The target is replication initiator protein A from Leuconostoc.

Target sequence: MERISLKQVETSERFYRVPKALLLNPFYKCLKPEAKLAYSLLRNRFNLSISNEWIDSKGDVYLYYPNEKLAHDLNVGKDKVIRIKKELHEYGLLEE

Starting nanobody, numbered sequentially like the target: QVQLQESGGGLVQPGGSLRLSCAASGSISSNFIMGWYRQAPGKQREQVATISSAGVIGYADSVKGRFTISRDNAKNTVYLQMNSLKPEDTAVYYCNAFRLGGGFDEEDSWGQGTQVTVSS

Backbone model:
């Protein structure tokens, strides 16, 4: 196993935050790693939506993350994105 | 805030059955995972069973096949049917409601607990 030396020059926006509960709460044990990653991408995009005032005519914050974009960002097929979003909904992590 | 009220604990003989109920009120919604944890004297609190509103269930290995969790979404109530009870099931049982909130915050609510005692 090779050693990895991590030298940080900047700390801003080099990471996507993963909620600790997805890794530590036993309820999420069977949630697939791809779904955990997908949730983390969606959640970071949702926070960006609030910051950029992506607000509909009712004053509700909306999230625009098309299946094609999520498929590209995760390097998976579109059918898998659909299954990932369904799994997230079943675990109470996504309401669309 | 979510408020949780447990009921159904008590004293039973080994091999007996009990049914716990937990009613949620306040700011409860369908994206909360609900469930039961237990704590025996001198031990850490452990997960017993959890259930999402979509019916995703998790059981601790020690109760699998003996305990059944169910959920009535319309009443915001979760039930734990405990069969074939053993003395090692003796504990205070706590209802829990959990969700990941906005801004990476966690929302975690607990009931006061109900005592289950299985006599030897």
């Amino acid at each position: 196993m090779e050693r990895i030396s991590l030298k940080q020059v900047e700390t801003s926006e080099r990471f996507y935050r993963v909620p600790k509960a997805l890794l530590l709460n036993p309820f999420y044990k069977c949630l697939k790693p791809e779904a955990k990653l997908a949730y983390s991408l969606l959640r970071n995009r949702f926070n960006l939506s609030i910051s950029n005032e992506w607000i509909d005519s009712k004053g509700d914050v909306y999230l625009y993350y098309p299946n094609e974009k999520l498929a590209h960002d995760l390097n998976v097929g579109k059918d898998k994105v659909i299954r990932i979003k369904k799994e997230l909904h079943e675990y109470g992590l996504l309401e669309e | 805030q979510v408020q949780l009220q447990e009921s159904g604990g008590g004293l039973v003989q080994p091999g007996g059955s009990l049914r716990l109920s937990c009613a949620a009120s306040g700011s409860i919604s369908s994206n909360f995972i609900m469930g039961w944890y237990r704590q025996a004297p001198g031990k850490q609190r452990e997960q017993v069973a959890t259930i999402s509103s979509a019916g995703v269930i998790g059981y601790a290995d020690s109760v699998k096949g003996r305990f059944t969790i169910s959920r009535d979404n319309a009443k915001n109530t979760v039930y734990l049917q405990m069969n074939s009870l053993k003395p090692e099931d003796t504990a205070v049982y706590y209802c829990n409601a959990f969700r990941l909130g906005g801004g990476f915050d966690e929302e975690d609510s607990w009931g006061q607990g109900t005592q289950v005692t299985v006599s030897s």

Every structure here is a computed model, and every binding outcome is a prediction rather than a measurement.

## Round 1: F98M

The edit F98M replaces a CDR3 phenylalanine that rests against the target's Ala21 and Tyr28. Predicted affinity falls sharply, and the starting design remains the parent. The variant has no reliable pose to inspect, but a flexible methionine is probably a poor substitute for a flat, rigid ring at this spot.

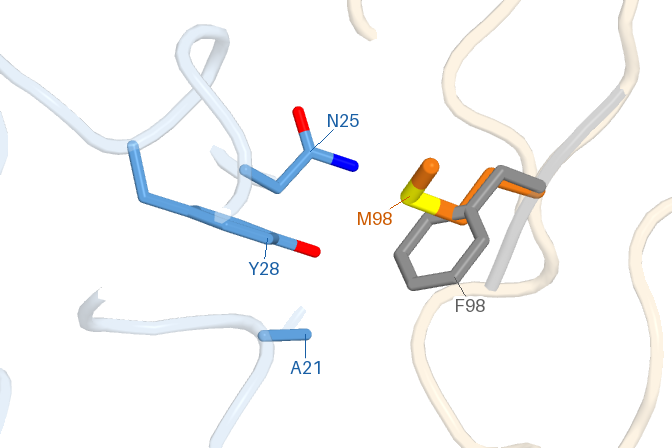
F98M laid onto the parent's pose, with the old side chain in gray, the new one in orange, and target Ala21, Asn25 and Tyr28 in blue. Here and below, any dashes link polar atoms that lie close in one sampled model; the discussion ignores those that don't recur across predictions.

## Round 2: T50Y and D105P

T50Y enlarges a CDR2 threonine that grazes target Phe27, while D105P replaces a CDR3 aspartate that brushes target Arg43. Computed binding goes down steeply, and no convincing complex emerges. Tyrosine may be too bulky beside Phe27, or proline may bend CDR3 out of shape.

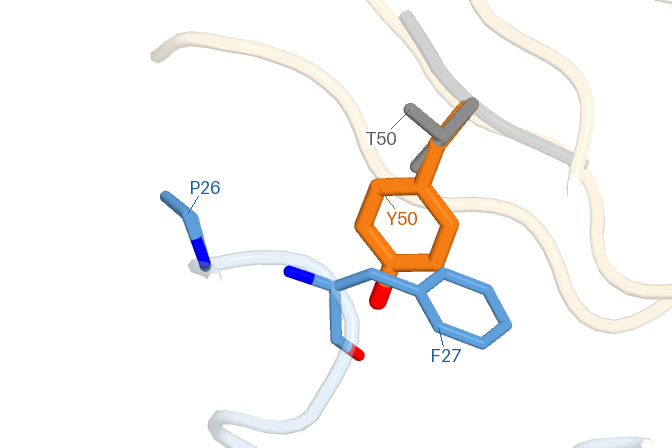
T50Y overlaid on the parent's pose, beside target Pro26 and Phe27.

## Round 3: F32Y and G101L

F32Y adds a hydroxyl to a CDR1 ring with no consistent target contact. G101L gives a side chain to a CDR3 glycine whose backbone hydrogen-bonds to target Arg43. The pair is predicted to impair binding. With the pose uncertain, the cause is too, though leucine might disturb that backbone bond.

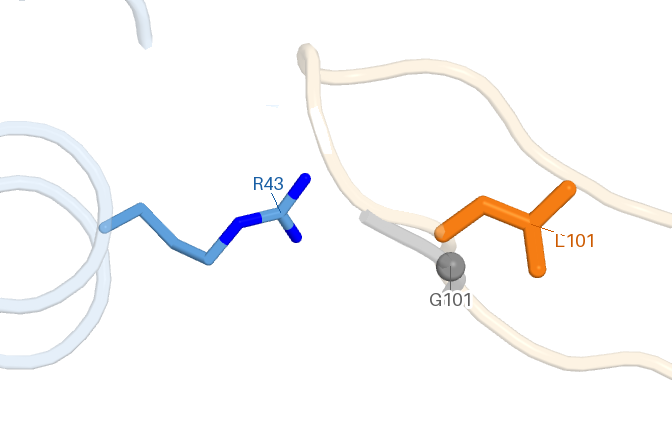
G101L next to target Arg43.

## Round 4: N31L and F32Y

Both edits sit in CDR1: N31L replaces an asparagine lightly touching target Gly92 and Glu95, and F32Y alters its largely unengaged neighbor. Predicted binding is reduced, and the variant cannot be placed with confidence. Rounds 3 and 4 share F32Y, which makes it a suspect, but neither isolates it.

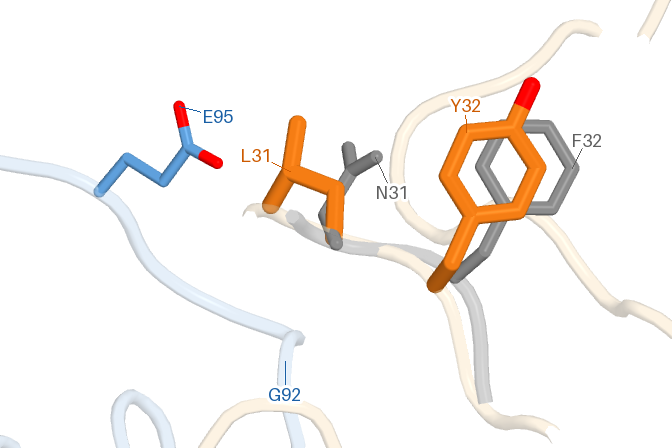
N31L and F32Y laid onto the parent's pose, near target Gly92 and Glu95.

## Round 5: S52K and L100F

S52K replaces a CDR2 serine that hydrogen-bonds to the backbone of target Glu90. L100F enlarges a CDR3 leucine nestled among target Pro19, Leu22, Tyr39 and Leu93. Predicted affinity falls a long way, leaving no dependable pose. A long, charged lysine is unlikely to reproduce serine's short-range bond, although either edit could be responsible.

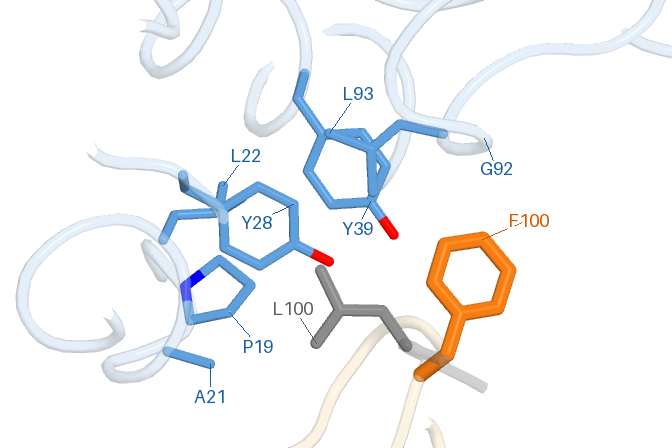
L100F among target Pro19, Ala21, Leu22, Tyr28, Tyr39 and Leu93.

## Round 6: N31E and G101Q

N31E puts a negative charge where the binder skims target Gly92 and Glu95, and G101Q replaces the glycine bonded to target Arg43. Computed binding goes down. There is no trustworthy pose, but repulsion between the new glutamate and Glu95 is one plausible cause.

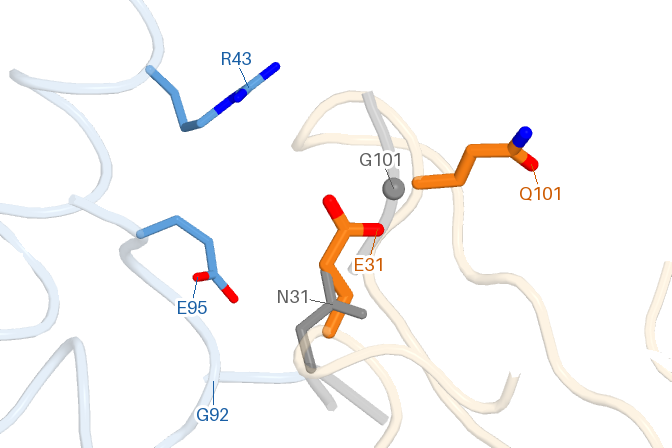
N31E and G101Q with target Arg43, Gly92 and Glu95.

## Round 7: G102P and F104Y

In CDR3, G102P replaces a glycine that only just reaches target Arg43. F104Y adds a hydroxyl to a ring lying against target Arg17, Pro19 and Arg43. Predicted affinity rises, and this variant becomes the parent.

Pro102 now packs against target Phe46, while Tyr104 merely grazes Arg43. Elsewhere, binder Asn31 gains a hydrogen bond to target Glu95. Proline restricts the backbone far more than glycine does, so it may steady the loop while adding nonpolar contact, but the gain belongs to the pair.

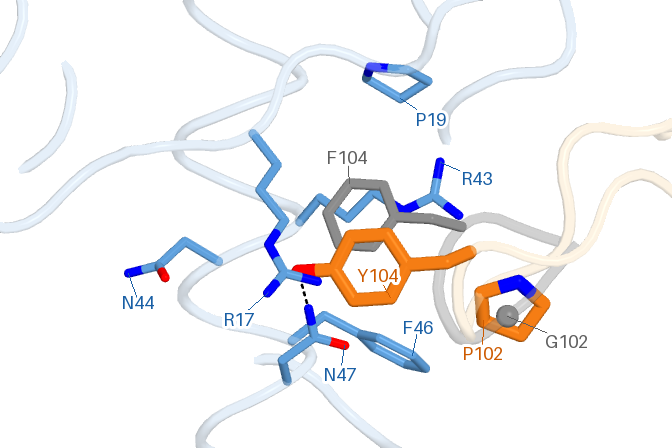
G102P and F104Y with target Arg17, Pro19, Arg43, Asn44, Phe46 and Asn47.

## Round 8: G101L and P102G

G101L changes the glycine bonded to target Arg43, and P102G removes the proline resting on target Phe46. Predicted binding is reduced, so the parent stays.

Both new residues only brush Arg43. The binder's Asn31 loses its bond to target Glu95, and its Leu100 slips off target Leu93. New packing by binder Ile33 and Ser52 apparently cannot make up for a less securely held CDR3.

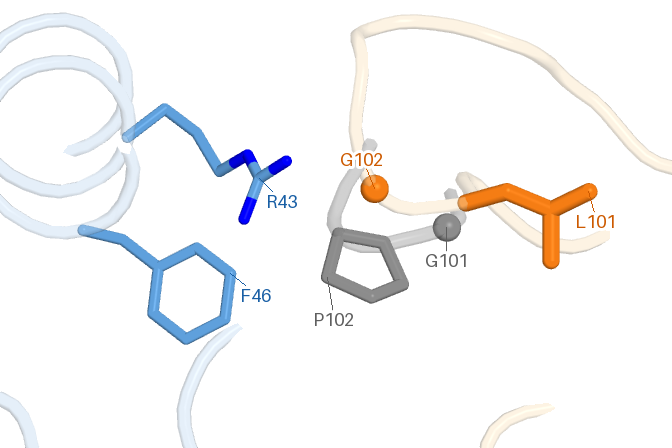
G101L and P102G beside target Arg43 and Phe46.

## Round 9: N31L and L100F

N31L removes the asparagine that touches and hydrogen-bonds to target Glu95. L100F replaces the leucine currently contacting target Pro19, Leu22 and Leu93. Computed binding goes up, and both edits are carried forward.

Phe100 keeps those partners and also reaches target Ala21, Tyr28, Tyr39 and Arg43, suggesting that a ring fills this mostly hydrophobic pocket more completely. Leu31 still leans on Glu95, and binder Arg99 gains a salt bridge to target Asp60, though Pro102 leaves target Phe46. Neither edit can take sole credit. Their earlier setbacks may reflect their companions, F32Y and S52K, or the different parent.

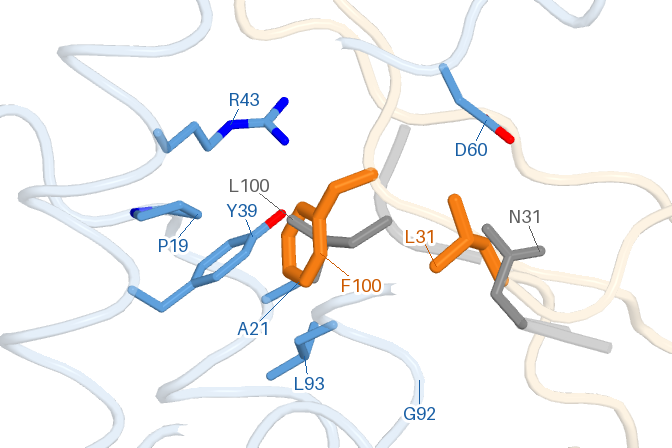
N31L and L100F with target Pro19, Ala21, Tyr39, Arg43, Asp60, Gly92 and Leu93.

## Round 10: G58D and G101R

Two glycines acquire charges: G58D in CDR2, at the edge of target Phe27, and G101R, at the backbone bond to target Arg43. Predicted binding is essentially unchanged, and the parent is kept.

Asp58 packs against Phe27 and Arg101 preserves the backbone bond, so that bond does not require glycine. The added packing may be offset by two lost links, from binder Gln47 to target Asn25 and from binder Arg99 to target Asp60.

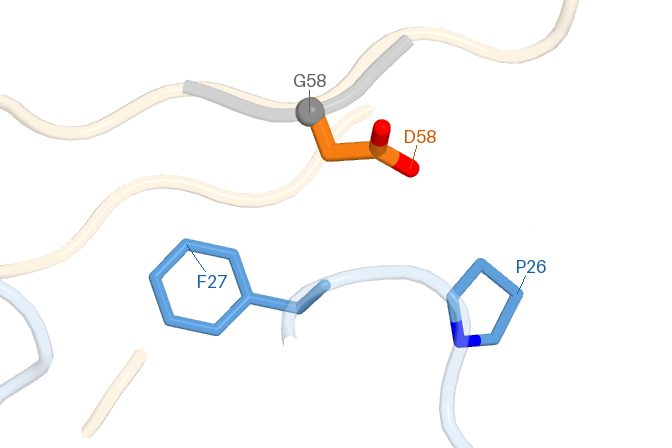
G58D near target Pro26 and Phe27.

## Round 11: I33L and P102L

I33L reshapes a CDR1 side chain lying on target Phe27 and Tyr28. P102L replaces the proline, which in this parent contacts target Ile50. Together they are predicted to impair binding.

Leu33 keeps both aromatic partners and Leu102 finds target Phe46 and Ile55, while binder Thr50 loses its packing on Phe27. These contacts do not clearly explain the decline, though a floppier CDR3 could contribute.

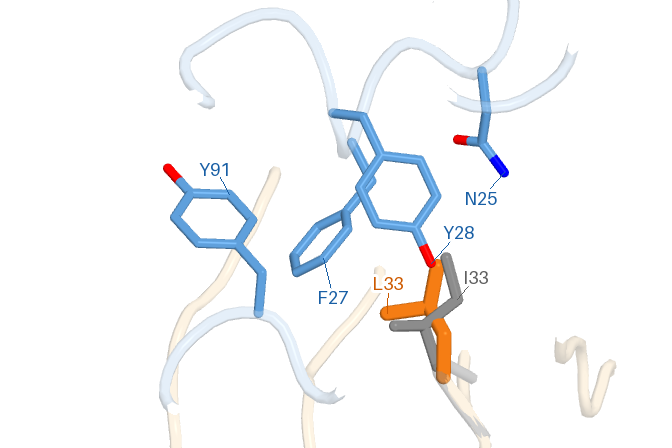
I33L with target Asn25, Phe27, Tyr28 and Tyr91.

## Round 12: I51M and S52I

In CDR2, I51M changes a residue that scarcely meets target Phe27. S52I replaces the serine that sits against target Phe27 and Tyr91 and bonds to the Glu90 backbone. Predicted affinity falls.

Met51 stays peripheral. Ile52 contacts target Phe27, Tyr91 and Gly92 but has no hydroxyl for the hydrogen bond, a likely cost. The binder's Gln47 and Thr50 also lose contacts.

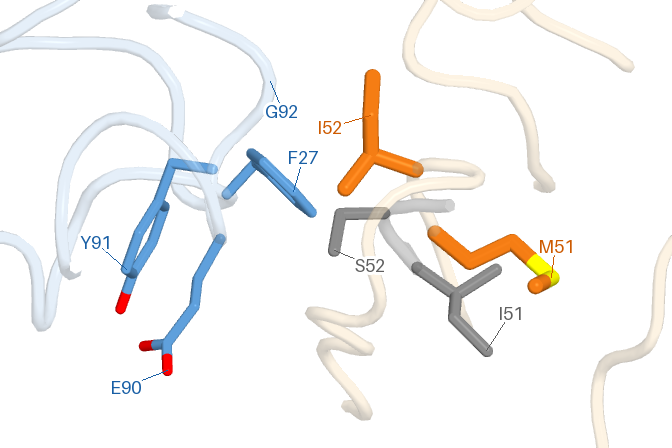
I51M and S52I with target Phe27, Glu90, Tyr91 and Gly92.

## Round 13: I33F and F98V

I33F adds a ring where isoleucine meets target Phe27 and Tyr28, and F98V removes the ring resting on target Ala21. Predicted binding is greatly reduced, with no credible pose. Crowding at binder position 33, a gap at 98, or both could account for it.

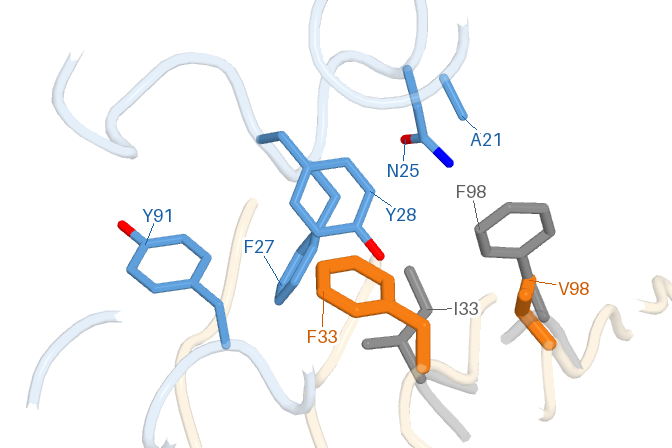
I33F and F98V overlaid on the parent's pose, with target Ala21, Asn25, Phe27, Tyr28 and Tyr91.

## Round 14: S30Y and S52M

S30Y enlarges a CDR1 serine in faint contact with target Glu95. S52M replaces the serine tucked against target Phe27 and Tyr91 and bonded to Glu90. Computed binding goes down sharply, and the pose is unresolved. Lysine, isoleucine and methionine at binder position 52 have all accompanied losses, hinting that the small hydroxyl matters, although none was tested alone.

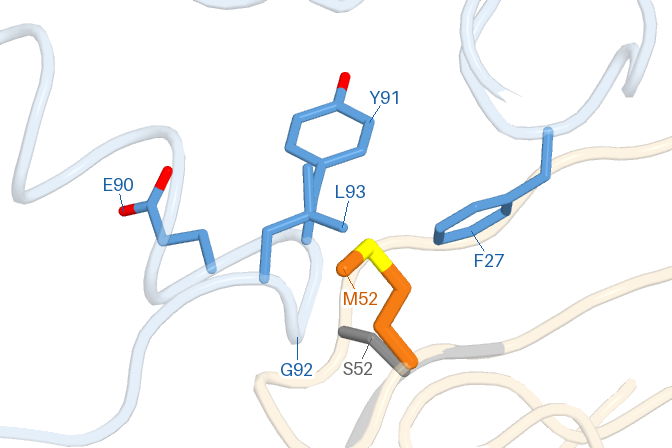
S52M laid onto the parent's pose, among target Phe27, Glu90, Tyr91, Gly92 and Leu93.

## Round 15: G58D and G103S

G58D again replaces the glycine skirting target Phe27, while G103S changes a CDR3 glycine whose backbone bonds to target Asn47. Predicted affinity holds about level, and neither edit is kept.

Asp58 contacts Phe27 and forms a salt bridge with target Lys29. Ser103 lacks the Asn47 bond, however, and binder Gln47 lets go of target Asn25 and Pro26. The gains and losses seem to cancel.

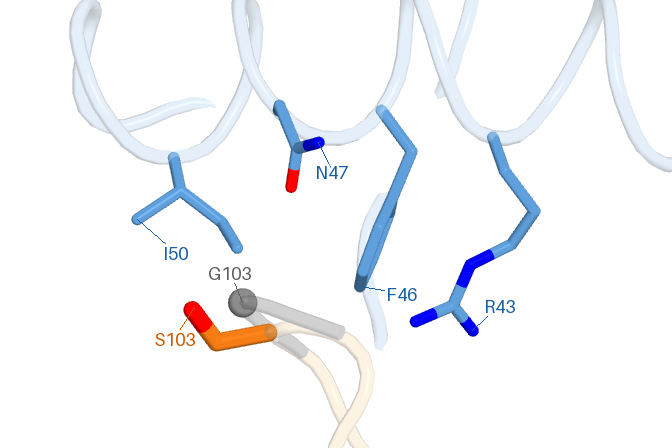
G103S with target Arg43, Phe46, Asn47 and Ile50.

## Round 16: I51H and Y104H

I51H replaces an isoleucine in marginal contact with target Phe27. Y104H replaces a tyrosine that, in this parent, packs against target Arg17 and Asn47 and hydrogen-bonds to Asn44 and Asn47. The pair is predicted to impair binding severely, and no clear pose results. Histidine may be too short for tyrosine's bonds, or too polar for the nanobody's own packing at 51.

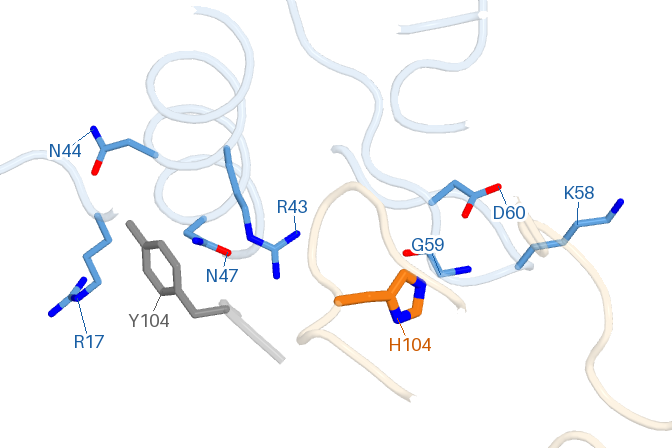
Y104H overlaid on the parent's pose, near target Arg17, Arg43, Asn44, Asn47 and Asp60.

## Round 17: T50V

T50V swaps a hydroxyl for a methyl group on the CDR2 threonine that now rests against target Phe27. Predicted binding is improved, making this the new parent.

Val50 touches the same ring, and as a lone edit it earns the credit. Valine has nearly threonine's shape, so it probably offers a more hydrophobic face without crowding. The much larger tyrosine of round 2 may have lacked room.

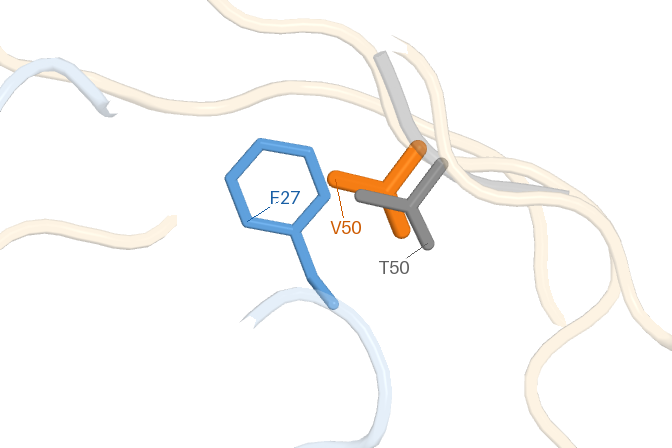
T50V against target Phe27.

## Round 18: V56N and Y104A

V56N puts a polar amide in place of a CDR2 valine contacting target Phe27, Glu90 and Tyr91. Y104A removes the ring that lies on target Arg17 and Asn47 and bonds to the latter. Predicted affinity falls steeply.

Asn56 only skims valine's partners, and Ala104 just grazes target Arg43. The binder's Ser52 and Phe100 lose some packing too, suggesting that weakening both patches loosens the wider interface.

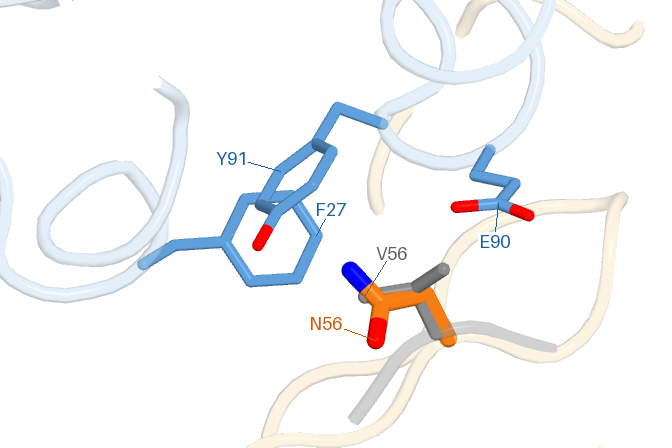
V56N with target Phe27, Glu90 and Tyr91.

## Round 19: I33V and Y104H

I33V trims the isoleucine spanning target Phe27 and Tyr28, and Y104H shortens the tyrosine engaged with target Arg17 and Asn47. Computed binding goes down, and the parent stands.

Val33 keeps only Phe27, although binder Phe98 picks up Tyr28. His104 makes only glancing contacts, and binder Asp105 loses its backbone bond to target Arg43. Both replacements appear to lack the necessary reach.

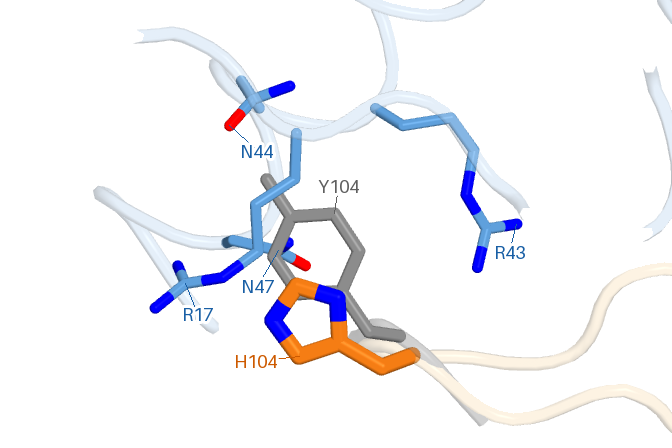
Y104H with target Arg17, Arg43, Asn44 and Asn47.

## What this target wants

The best design comes from round 17 and carries N31L, T50V, L100F, G102P and F104Y. Its predicted binding is greatly improved over the start, with moderate confidence in the modeled interface.

Final sequence: QVQLQESGGGLVQPGGSLRLSCAASGSISSLFIMGWYRQAPGKQREQVAVISSAGVIGYADSVKGRFTISRDNAKNTVYLQMNSLKPEDTAVYYCNAFRFGPGYDEEDSWGQGTQVTVSS

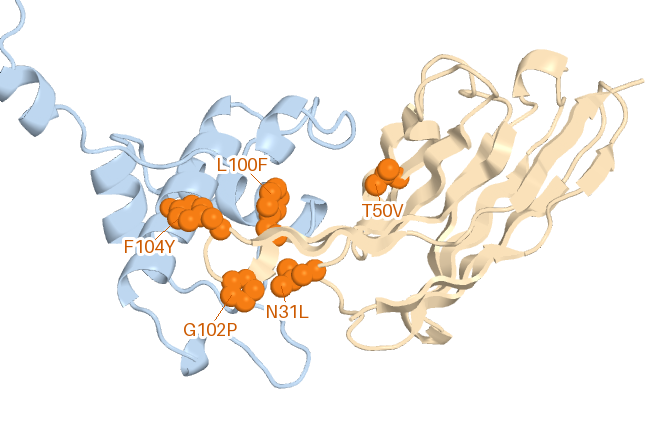
The final complex, with the target in pale blue, the binder in pale orange, and side chains that differ from the start as orange spheres.

In CDR3, the predictions favor aromatic side chains: Phe98 on target Ala21, Phe100 in the pocket around target Pro19, Leu22, Tyr39 and Leu93, and Tyr104 against target Arg17 and Asn47. The loop's backbone at 101, 103 and 105 supplies hydrogen bonds to target Arg43 and Asn47, perhaps steadied by Pro102, while Arg99 pairs with target Asp60.

Around target Phe27, they favor compact, branched hydrophobic residues: the binder's Ile33, Val50 and Val56. Nearby, a small Ser52 bonds to the backbone of target Glu90, while Ser30 and Leu31 meet target Glu95.

Most edits came in pairs, so the cautions are tentative. The predictions argue against bulk at binder positions 50 and 52, reshaping Ile33, a polar residue at 56, and shrinking the rings at 98 or 104. Added charge at 58 or 101 brings no predicted gain in the combinations tried.